# Side-chain changes in a nanobody against a YCII-related domain

The target is a YCII-related domain-containing protein from an unclassified Novosphingobium.

Target sequence: MGKYVMVVQSAAVPGKEAEYRDWYDAVHFHEICAIPGITGGRRLEPTGVAMGGDGPQSLVLYEIEADDPGAVMAEMAARSADGRITRSEFMDRSQSKLWIYADREMEG

Starting nanobody, numbered sequentially: QVQLQESGGGLVQAGGSLRLSCAASAAPVSDLDTGWYRQAPGKERAAAAAAMGEDFAFAADSVKGRFTISRDNAKNTVYLQMNSLKPEDTAVYYCAAAPITGGRKAYWGQGTQVTVSS

All structures and binding effects described here come from computation, not measurement.

## Glycine 35 to tyrosine, isoleucine 100 to tyrosine

Gly35 in CDR1 grazes target Ala81, and Ile100 in CDR3 packs against target Arg93. In essence, these changes push predicted binding sharply downward. No reliable pose emerges, perhaps because a ring cannot fit where glycine sat.

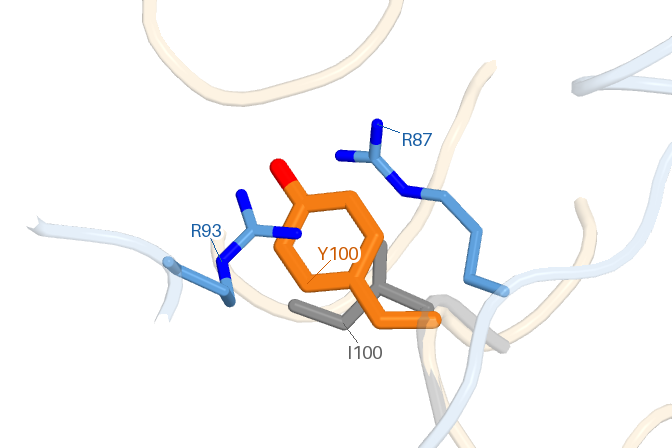
Isoleucine 100 to tyrosine, overlaid on the earlier pose near Arg87 and Arg93, with the old side chain gray, the new orange and target residues blue. Here and below, any dashes link polar atoms that lie close in one sampled model; only those that persist from model to model count as bonds in the text.

## Phenylalanine 56 to glutamate, alanine 96 to serine, alanine 97 to leucine, threonine 101 to serine

Phe56 in CDR2 rests on target Met73. In CDR3, both alanines skim target Ala81 and Thr101 meets target Glu89. Modelled engagement of the target wanes greatly, leaving no dependable pose. Glutamate is plausibly a poor partner for the nonpolar methionine.

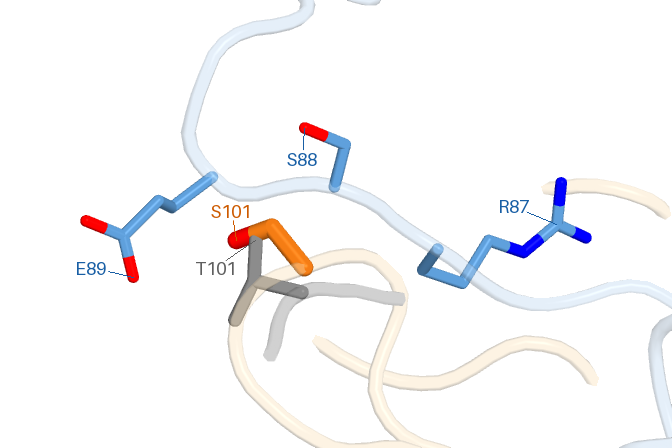
Threonine 101 to serine, beside target Arg87, Ser88 and Glu89.

## Methionine 52 to alanine, isoleucine 100 to arginine

Met52 in CDR2 covers the target's helical Met76, Ala77 and Ser80, while Ile100 contacts target Arg93. The predicted interface is far worse than that of the working design, still the starting nanobody. Placement is uncertain, but alanine may leave a gap and the two arginines may repel.

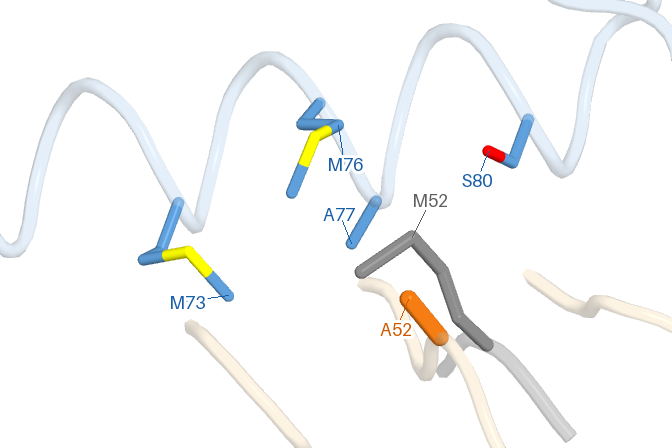
Methionine 52 to alanine, facing target Met76, Ala77 and Ser80.

## Methionine 52 to tryptophan, isoleucine 100 to leucine

Met52 lies along the target helix and Ile100 against target Arg93. The predicted binding outlook is strongly negative, without a settled pose. Both replacements are hydrophobic, which suggests that shape matters as well as nonpolar character.

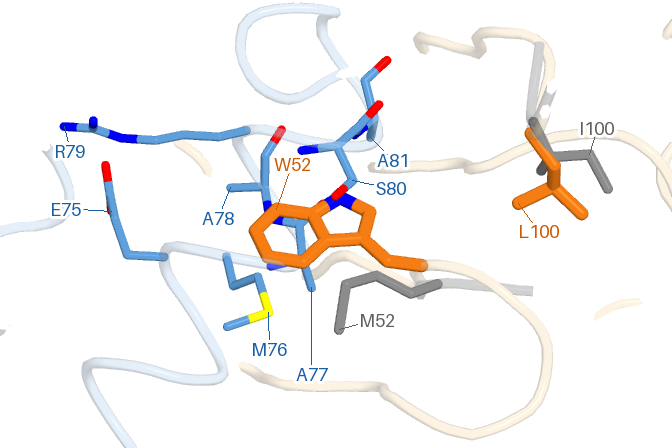
Methionine 52 to tryptophan and isoleucine 100 to leucine, overlaid on the earlier pose near target Met76, Ala77 and Ser80.

## Threonine 101 to alanine, arginine 104 to serine

Thr101 leans on target Glu89. Arg104, also in CDR3, forms a salt bridge with target Glu31, hydrogen-bonds to the backbone of target Arg84 and packs against target Thr86. The pair lowers predicted binding, and the pose becomes uncertain. Serine lacks arginine's reach and charge, a possible cause.

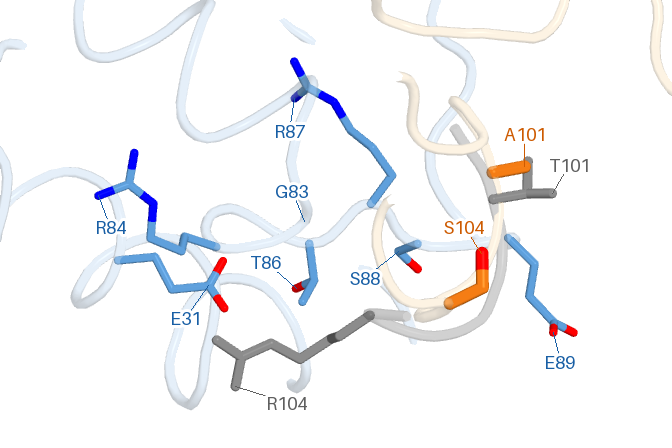
Arginine 104 to serine and threonine 101 to alanine, near target Glu31, Thr86 and Glu89.

## Glycine 35 to leucine, isoleucine 100 to glutamate

Gly35 lies just within reach of target Ala81, and Ile100 adjoins target Arg93. Computed engagement falls steeply, with no credible pose. Glutamate could in principle pair with the arginine, but lost nonpolar packing or crowding at position 35 may outweigh this.

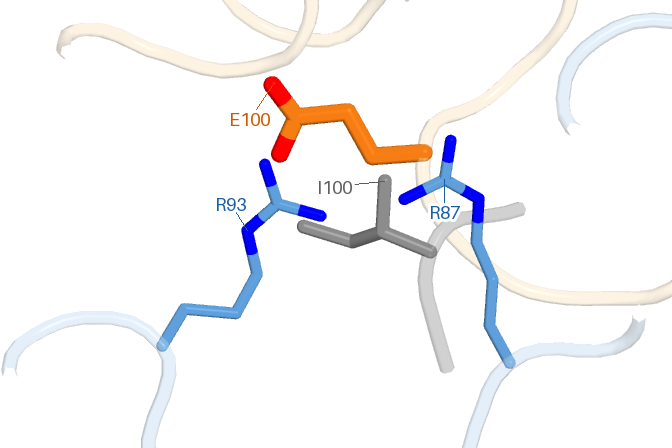
Isoleucine 100 to glutamate, beside target Arg87 and Arg93.

## Methionine 52 to glutamine, phenylalanine 56 to leucine, threonine 101 to serine, arginine 104 to threonine

Met52 and Phe56 cover the target helix, Thr101 touches target Glu89, and Arg104 pairs with target Glu31. The modelled interface is much poorer than the working design's and has no well-defined pose. Helix packing and the salt bridge probably suffer together.

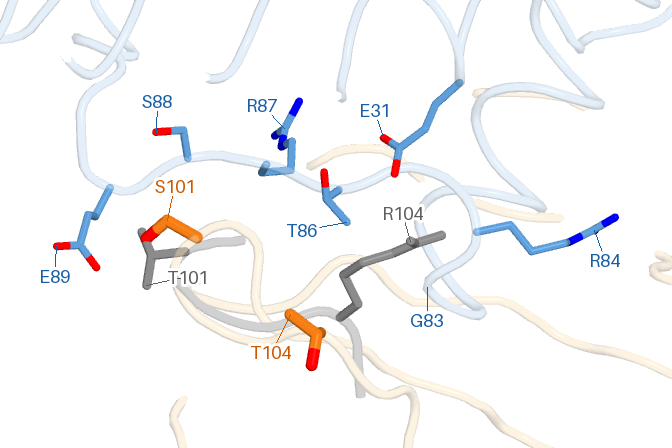
Arginine 104 to threonine and threonine 101 to serine, overlaid on the earlier pose near target Glu31, Thr86 and Glu89.

## Glycine 53 to tyrosine, phenylalanine 58 to glycine

In CDR2, Gly53 brushes target Arg93, and Phe58 packs against target Met73 and Ala74. The predicted outlook is positive, and this variant becomes the working design.

Tyr53 lies against target Arg87 and Arg93, while Gly58 only grazes target Ala74. Binder Asp33 and Ala98 gain packing on target Ala81, as does binder Tyr37 on target Ala78, although Met52 loses target Ser80 and Thr101 loses its packing on target Glu89. An aromatic ring suits arginine's flat, charged group, and removing Phe58 may let the helix settle differently. Neither change is tested alone.

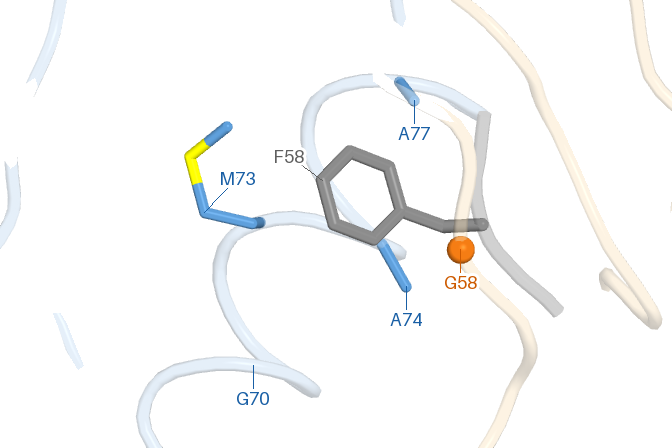
Phenylalanine 58 to glycine, facing target Met73, Ala74 and Ala77.

## Threonine 34 to asparagine, alanine 59 to proline, isoleucine 100 to leucine, alanine 106 to serine

Thr34 and Ala59 lightly touch target Ala81 and Ala74, respectively, while Ile100 packs against target Arg93 and Ala106 against target Asp82. Together the changes drive predicted binding far down. No trustworthy pose results, though proline may distort the strand leaving CDR2.

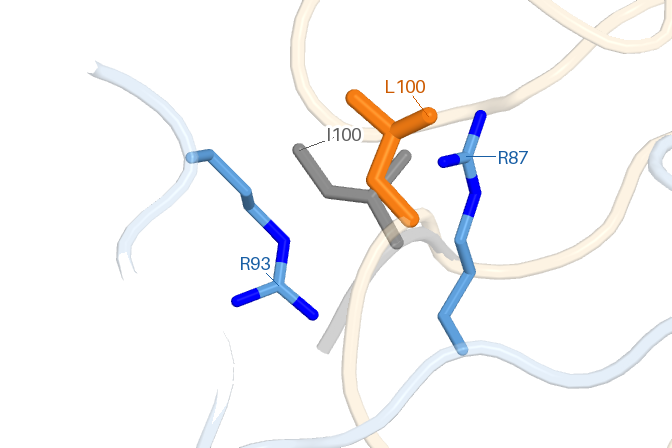
Isoleucine 100 to leucine, overlaid on the earlier pose near target Arg87 and Arg93.

## Glutamate 54 to proline, alanine 59 to leucine, proline 99 to arginine, lysine 105 to glutamate

Glu54 forms a salt bridge with target Arg87. Ala59 and Pro99 skim target Ala74 and Arg87, respectively, and Lys105 has no lasting contact. Predicted engagement intensifies, and all four changes are carried forward.

The new side chains make marginal contact at most, and the Glu54 bridge disappears. Elsewhere, binder Asp33 gains a salt bridge and Tyr53 a backbone hydrogen bond with target Arg93, while binder Gly103 bonds backbone to backbone with target Arg87. Tyr53 loses its packing on that arginine, and binder Tyr37 loses packing on target Ala78 and a hydrogen bond to target Asp82. The benefit may be indirect, since moving prolines alters the shapes that loops can adopt.

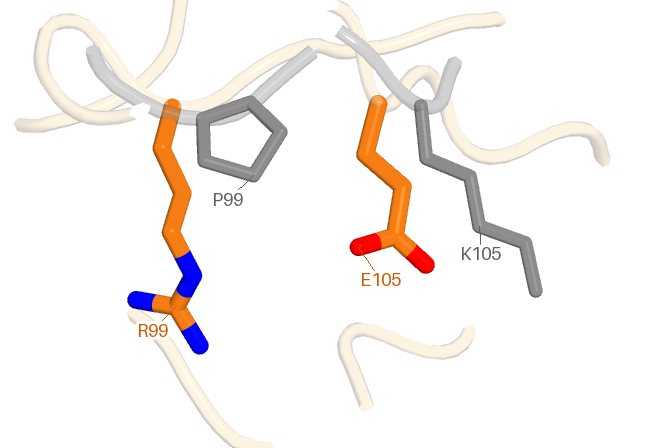
Proline 99 to arginine and lysine 105 to glutamate, with no target residue near enough to draw.

## Threonine 34 to isoleucine, glycine 35 to leucine, arginine 99 to methionine, arginine 104 to serine

Thr34 and Gly35 border target Ala81, Arg99 grazes target Arg87, and Arg104 engages target Glu31 and Thr86. The computed interface falls far below the working design's, and placement is unresolved. Bulk at position 35 and loss of Arg104 are again plausible causes.

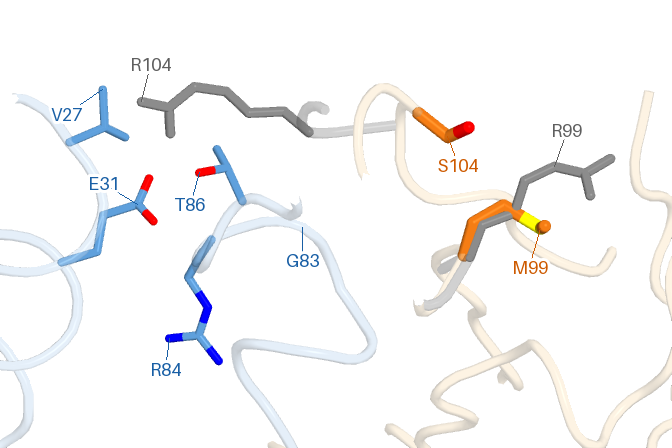
Arginine 104 to serine and arginine 99 to methionine, overlaid on the earlier pose near target Glu31 and Thr86.

## Phenylalanine 56 to glycine, leucine 59 to valine

Phe56 now spans target Met73, Ala74 and Ala77, whereas Leu59 scarcely reaches Ala74. The modelled outlook is decidedly negative, with no convincing pose. Stripping the ring from this nonpolar patch is the likelier explanation.

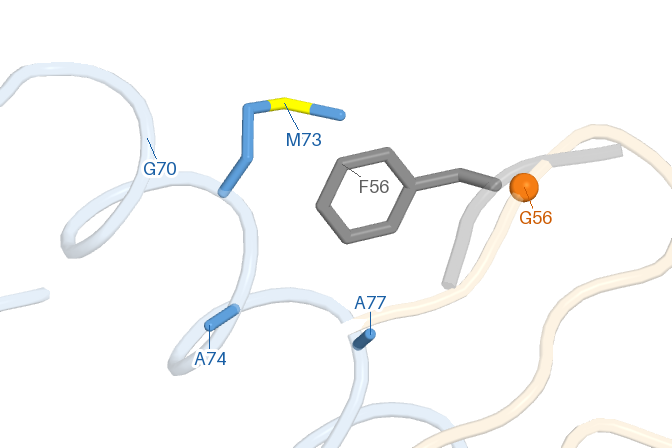
Phenylalanine 56 to glycine, overlaid on the earlier pose near target Met73, Ala74 and Ala77.

## Alanine 97 to aspartate, threonine 101 to aspartate

Ala97 sits at the edge of target Ala81, and Thr101 skirts target Arg87, Ser88 and Glu89. These changes send predicted binding steeply downward. The pose is undetermined, but Asp97 may bury a charge near the target helix.

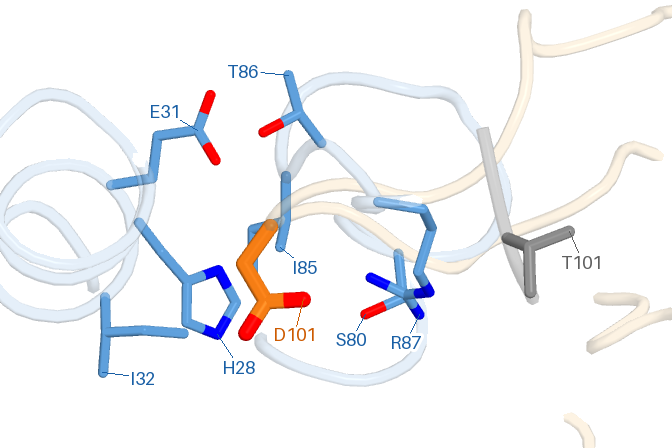
Threonine 101 to aspartate, overlaid on the earlier pose near target Glu31, Thr86 and Arg87.

## Alanine 98 to leucine, glycine 102 to tryptophan

Ala98 packs against target Ala81, and Gly102 brushes the target loop from Arg87 to Glu89. Modelled engagement persists about unchanged, and the working design stays. Leu98 meets target Arg87, and Trp102 covers target Ser88 and Glu89. These gains may be offset because Arg104 loses target Glu31 and Thr86, and Tyr53 loses its backbone bond to target Arg93.

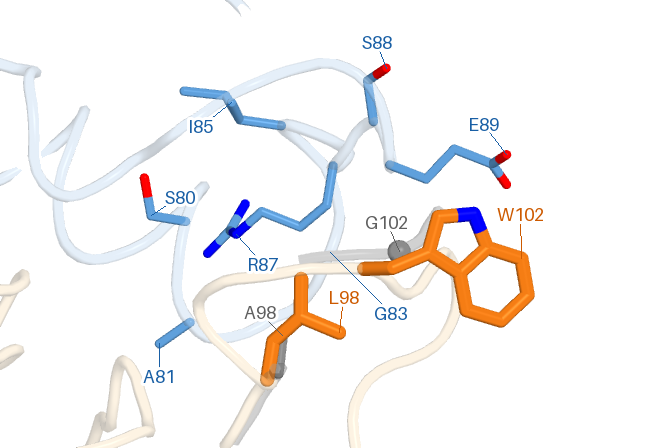
Alanine 98 to leucine and glycine 102 to tryptophan, near target Ala81, Arg87, Ser88 and Glu89.

## Alanine 51 to isoleucine, threonine 101 to aspartate

Ala51 in CDR2 grazes target Ala77, and Thr101 lightly contacts the target loop around Ser88. The predicted interface is better than the working design's, so both changes are kept.

Ile51 has no persistent target contact, and Asp101 only skims target Ser88, Glu89 and Arg93. Binder Asp33 and Tyr53 lose their salt bridge and backbone bond, respectively, to target Arg93, and Phe56 loses target Ala74. The contacts do not explain the gain. Its tolerance here does suggest that Asp101 was not the main problem when paired with Asp97.

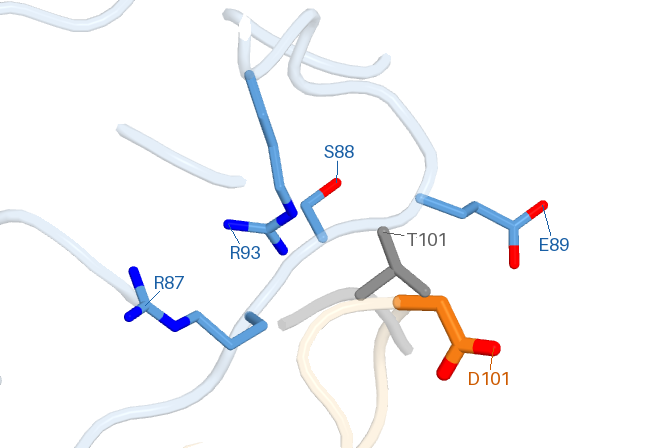
Threonine 101 to aspartate, beside target Ser88, Glu89 and Arg93.

## Methionine 52 to valine, glycine 58 to methionine, glycine 102 to tyrosine, alanine 106 to aspartate

Met52 covers target Met76, Ala77 and Ser80, and Ala106 meets target Asp82. Gly58 and Gly102 skim target Ala74 and the loop around target Ser88, respectively. The computed outlook is very unfavorable, and no stable placement is found. Valine may fit the helix poorly, and Asp106 may repel target Asp82.

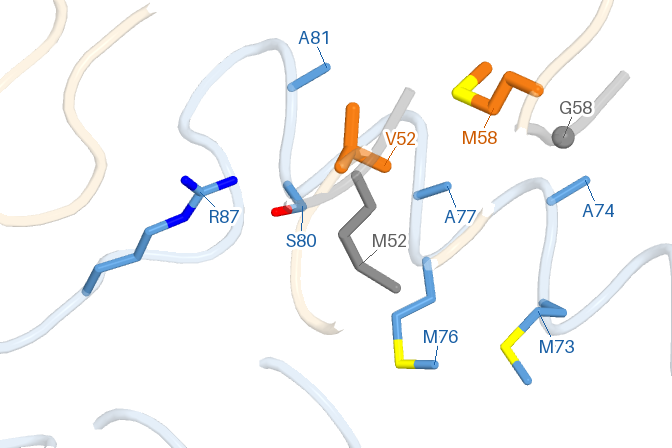
Methionine 52 to valine and glycine 58 to methionine, facing target Ala74, Met76, Ala77 and Ser80.

## Isoleucine 51 to alanine, tyrosine 53 to glycine, arginine 99 to tyrosine, isoleucine 100 to leucine

Tyr53 and Ile100 both pack against target Arg93, to which Ile100 also makes a backbone hydrogen bond. Arg99 grazes target Arg87, and Ile51 has no regular contact. The set pushes predicted binding far lower.

Ala51, Gly53 and Tyr99 hold no steady contacts. Leu100 bonds to the backbone of target Arg93 and Ser94 but packs against Ser94 instead. Binder Tyr37 and Ala98 lose hydrogen bonds to the backbone of target Asp82 and Ala81, respectively, and Met52 loses target Ser80. Uncovering Arg93 may loosen the wider interface.

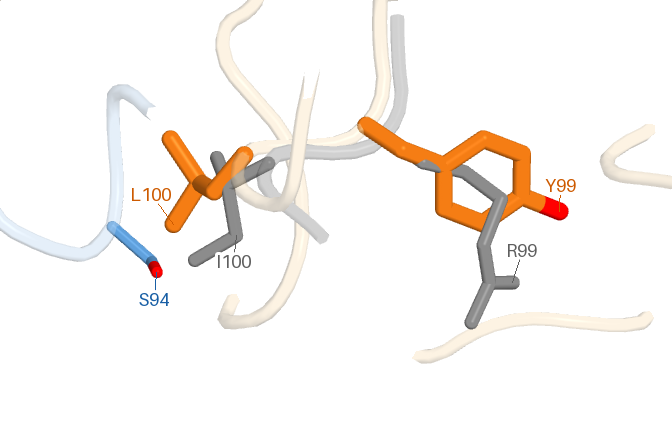
Isoleucine 100 to leucine and arginine 99 to tyrosine, near target Ser94, with the old binder overlaid on the new pose.

## Glycine 58 to alanine, alanine 98 to phenylalanine

Gly58 just reaches target Ala74, while Ala98 packs against target Ala81 and bonds to its backbone. Predicted engagement weakens greatly. The nanobody adopts a different pose, with Ala58 on target Ala77 and Phe98 on target Arg87. Added bulk at either position may prevent the earlier close approach.

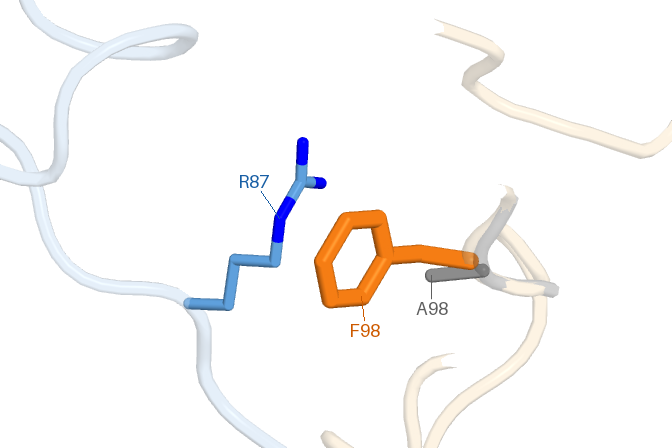
Alanine 98 to phenylalanine, near target Arg87, with the old binder overlaid on the new pose.

## The final design and what the target favors

The best design carries Ile51, Tyr53, Pro54, Gly58, Leu59, Arg99, Asp101 and Glu105. It is predicted to bind far better than the starting nanobody, through a confidently modelled interface.

Final sequence: QVQLQESGGGLVQAGGSLRLSCAASAAPVSDLDTGWYRQAPGKERAAAAAIMYPDFAGLADSVKGRFTISRDNAKNTVYLQMNSLKPEDTAVYYCAAARIDGGREAYWGQGTQVTVSS

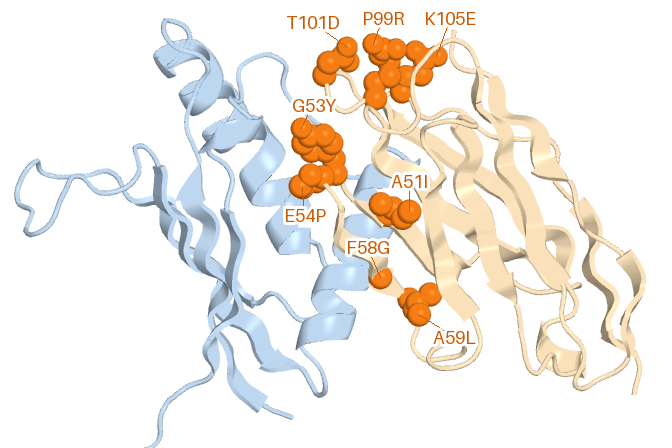
The final complex, with the target pale blue, the binder pale orange and side chains differing from the start as orange spheres.

The predictions favor close nonpolar packing on the target helix from Met73 to Ala81, supplied by binder Ala50, Met52 and Phe56. Small residues appear to suit binder positions 35, 58, 97 and 98, and the last two hydrogen-bond to the backbone of target Ala81. Binder Tyr37, Ala106 and Trp108 surround target Asp82 with uncharged side chains.

Beyond the helix, the models favor an aromatic residue at 53 and isoleucine at 100 against target Arg93. Binder Asp33, Lys64 and Arg104 provide complementary charges for target Arg87, Asp68 and Glu31, respectively.

Every variant that replaces Gly35, Met52, Phe56, Ala97, Ile100 or Arg104 is predicted to bind worse, although changes always come in groups, so individual blame remains an inference. The predictions favor keeping these residues and avoiding added bulk near target Ala81 or negative charge beside target Asp82.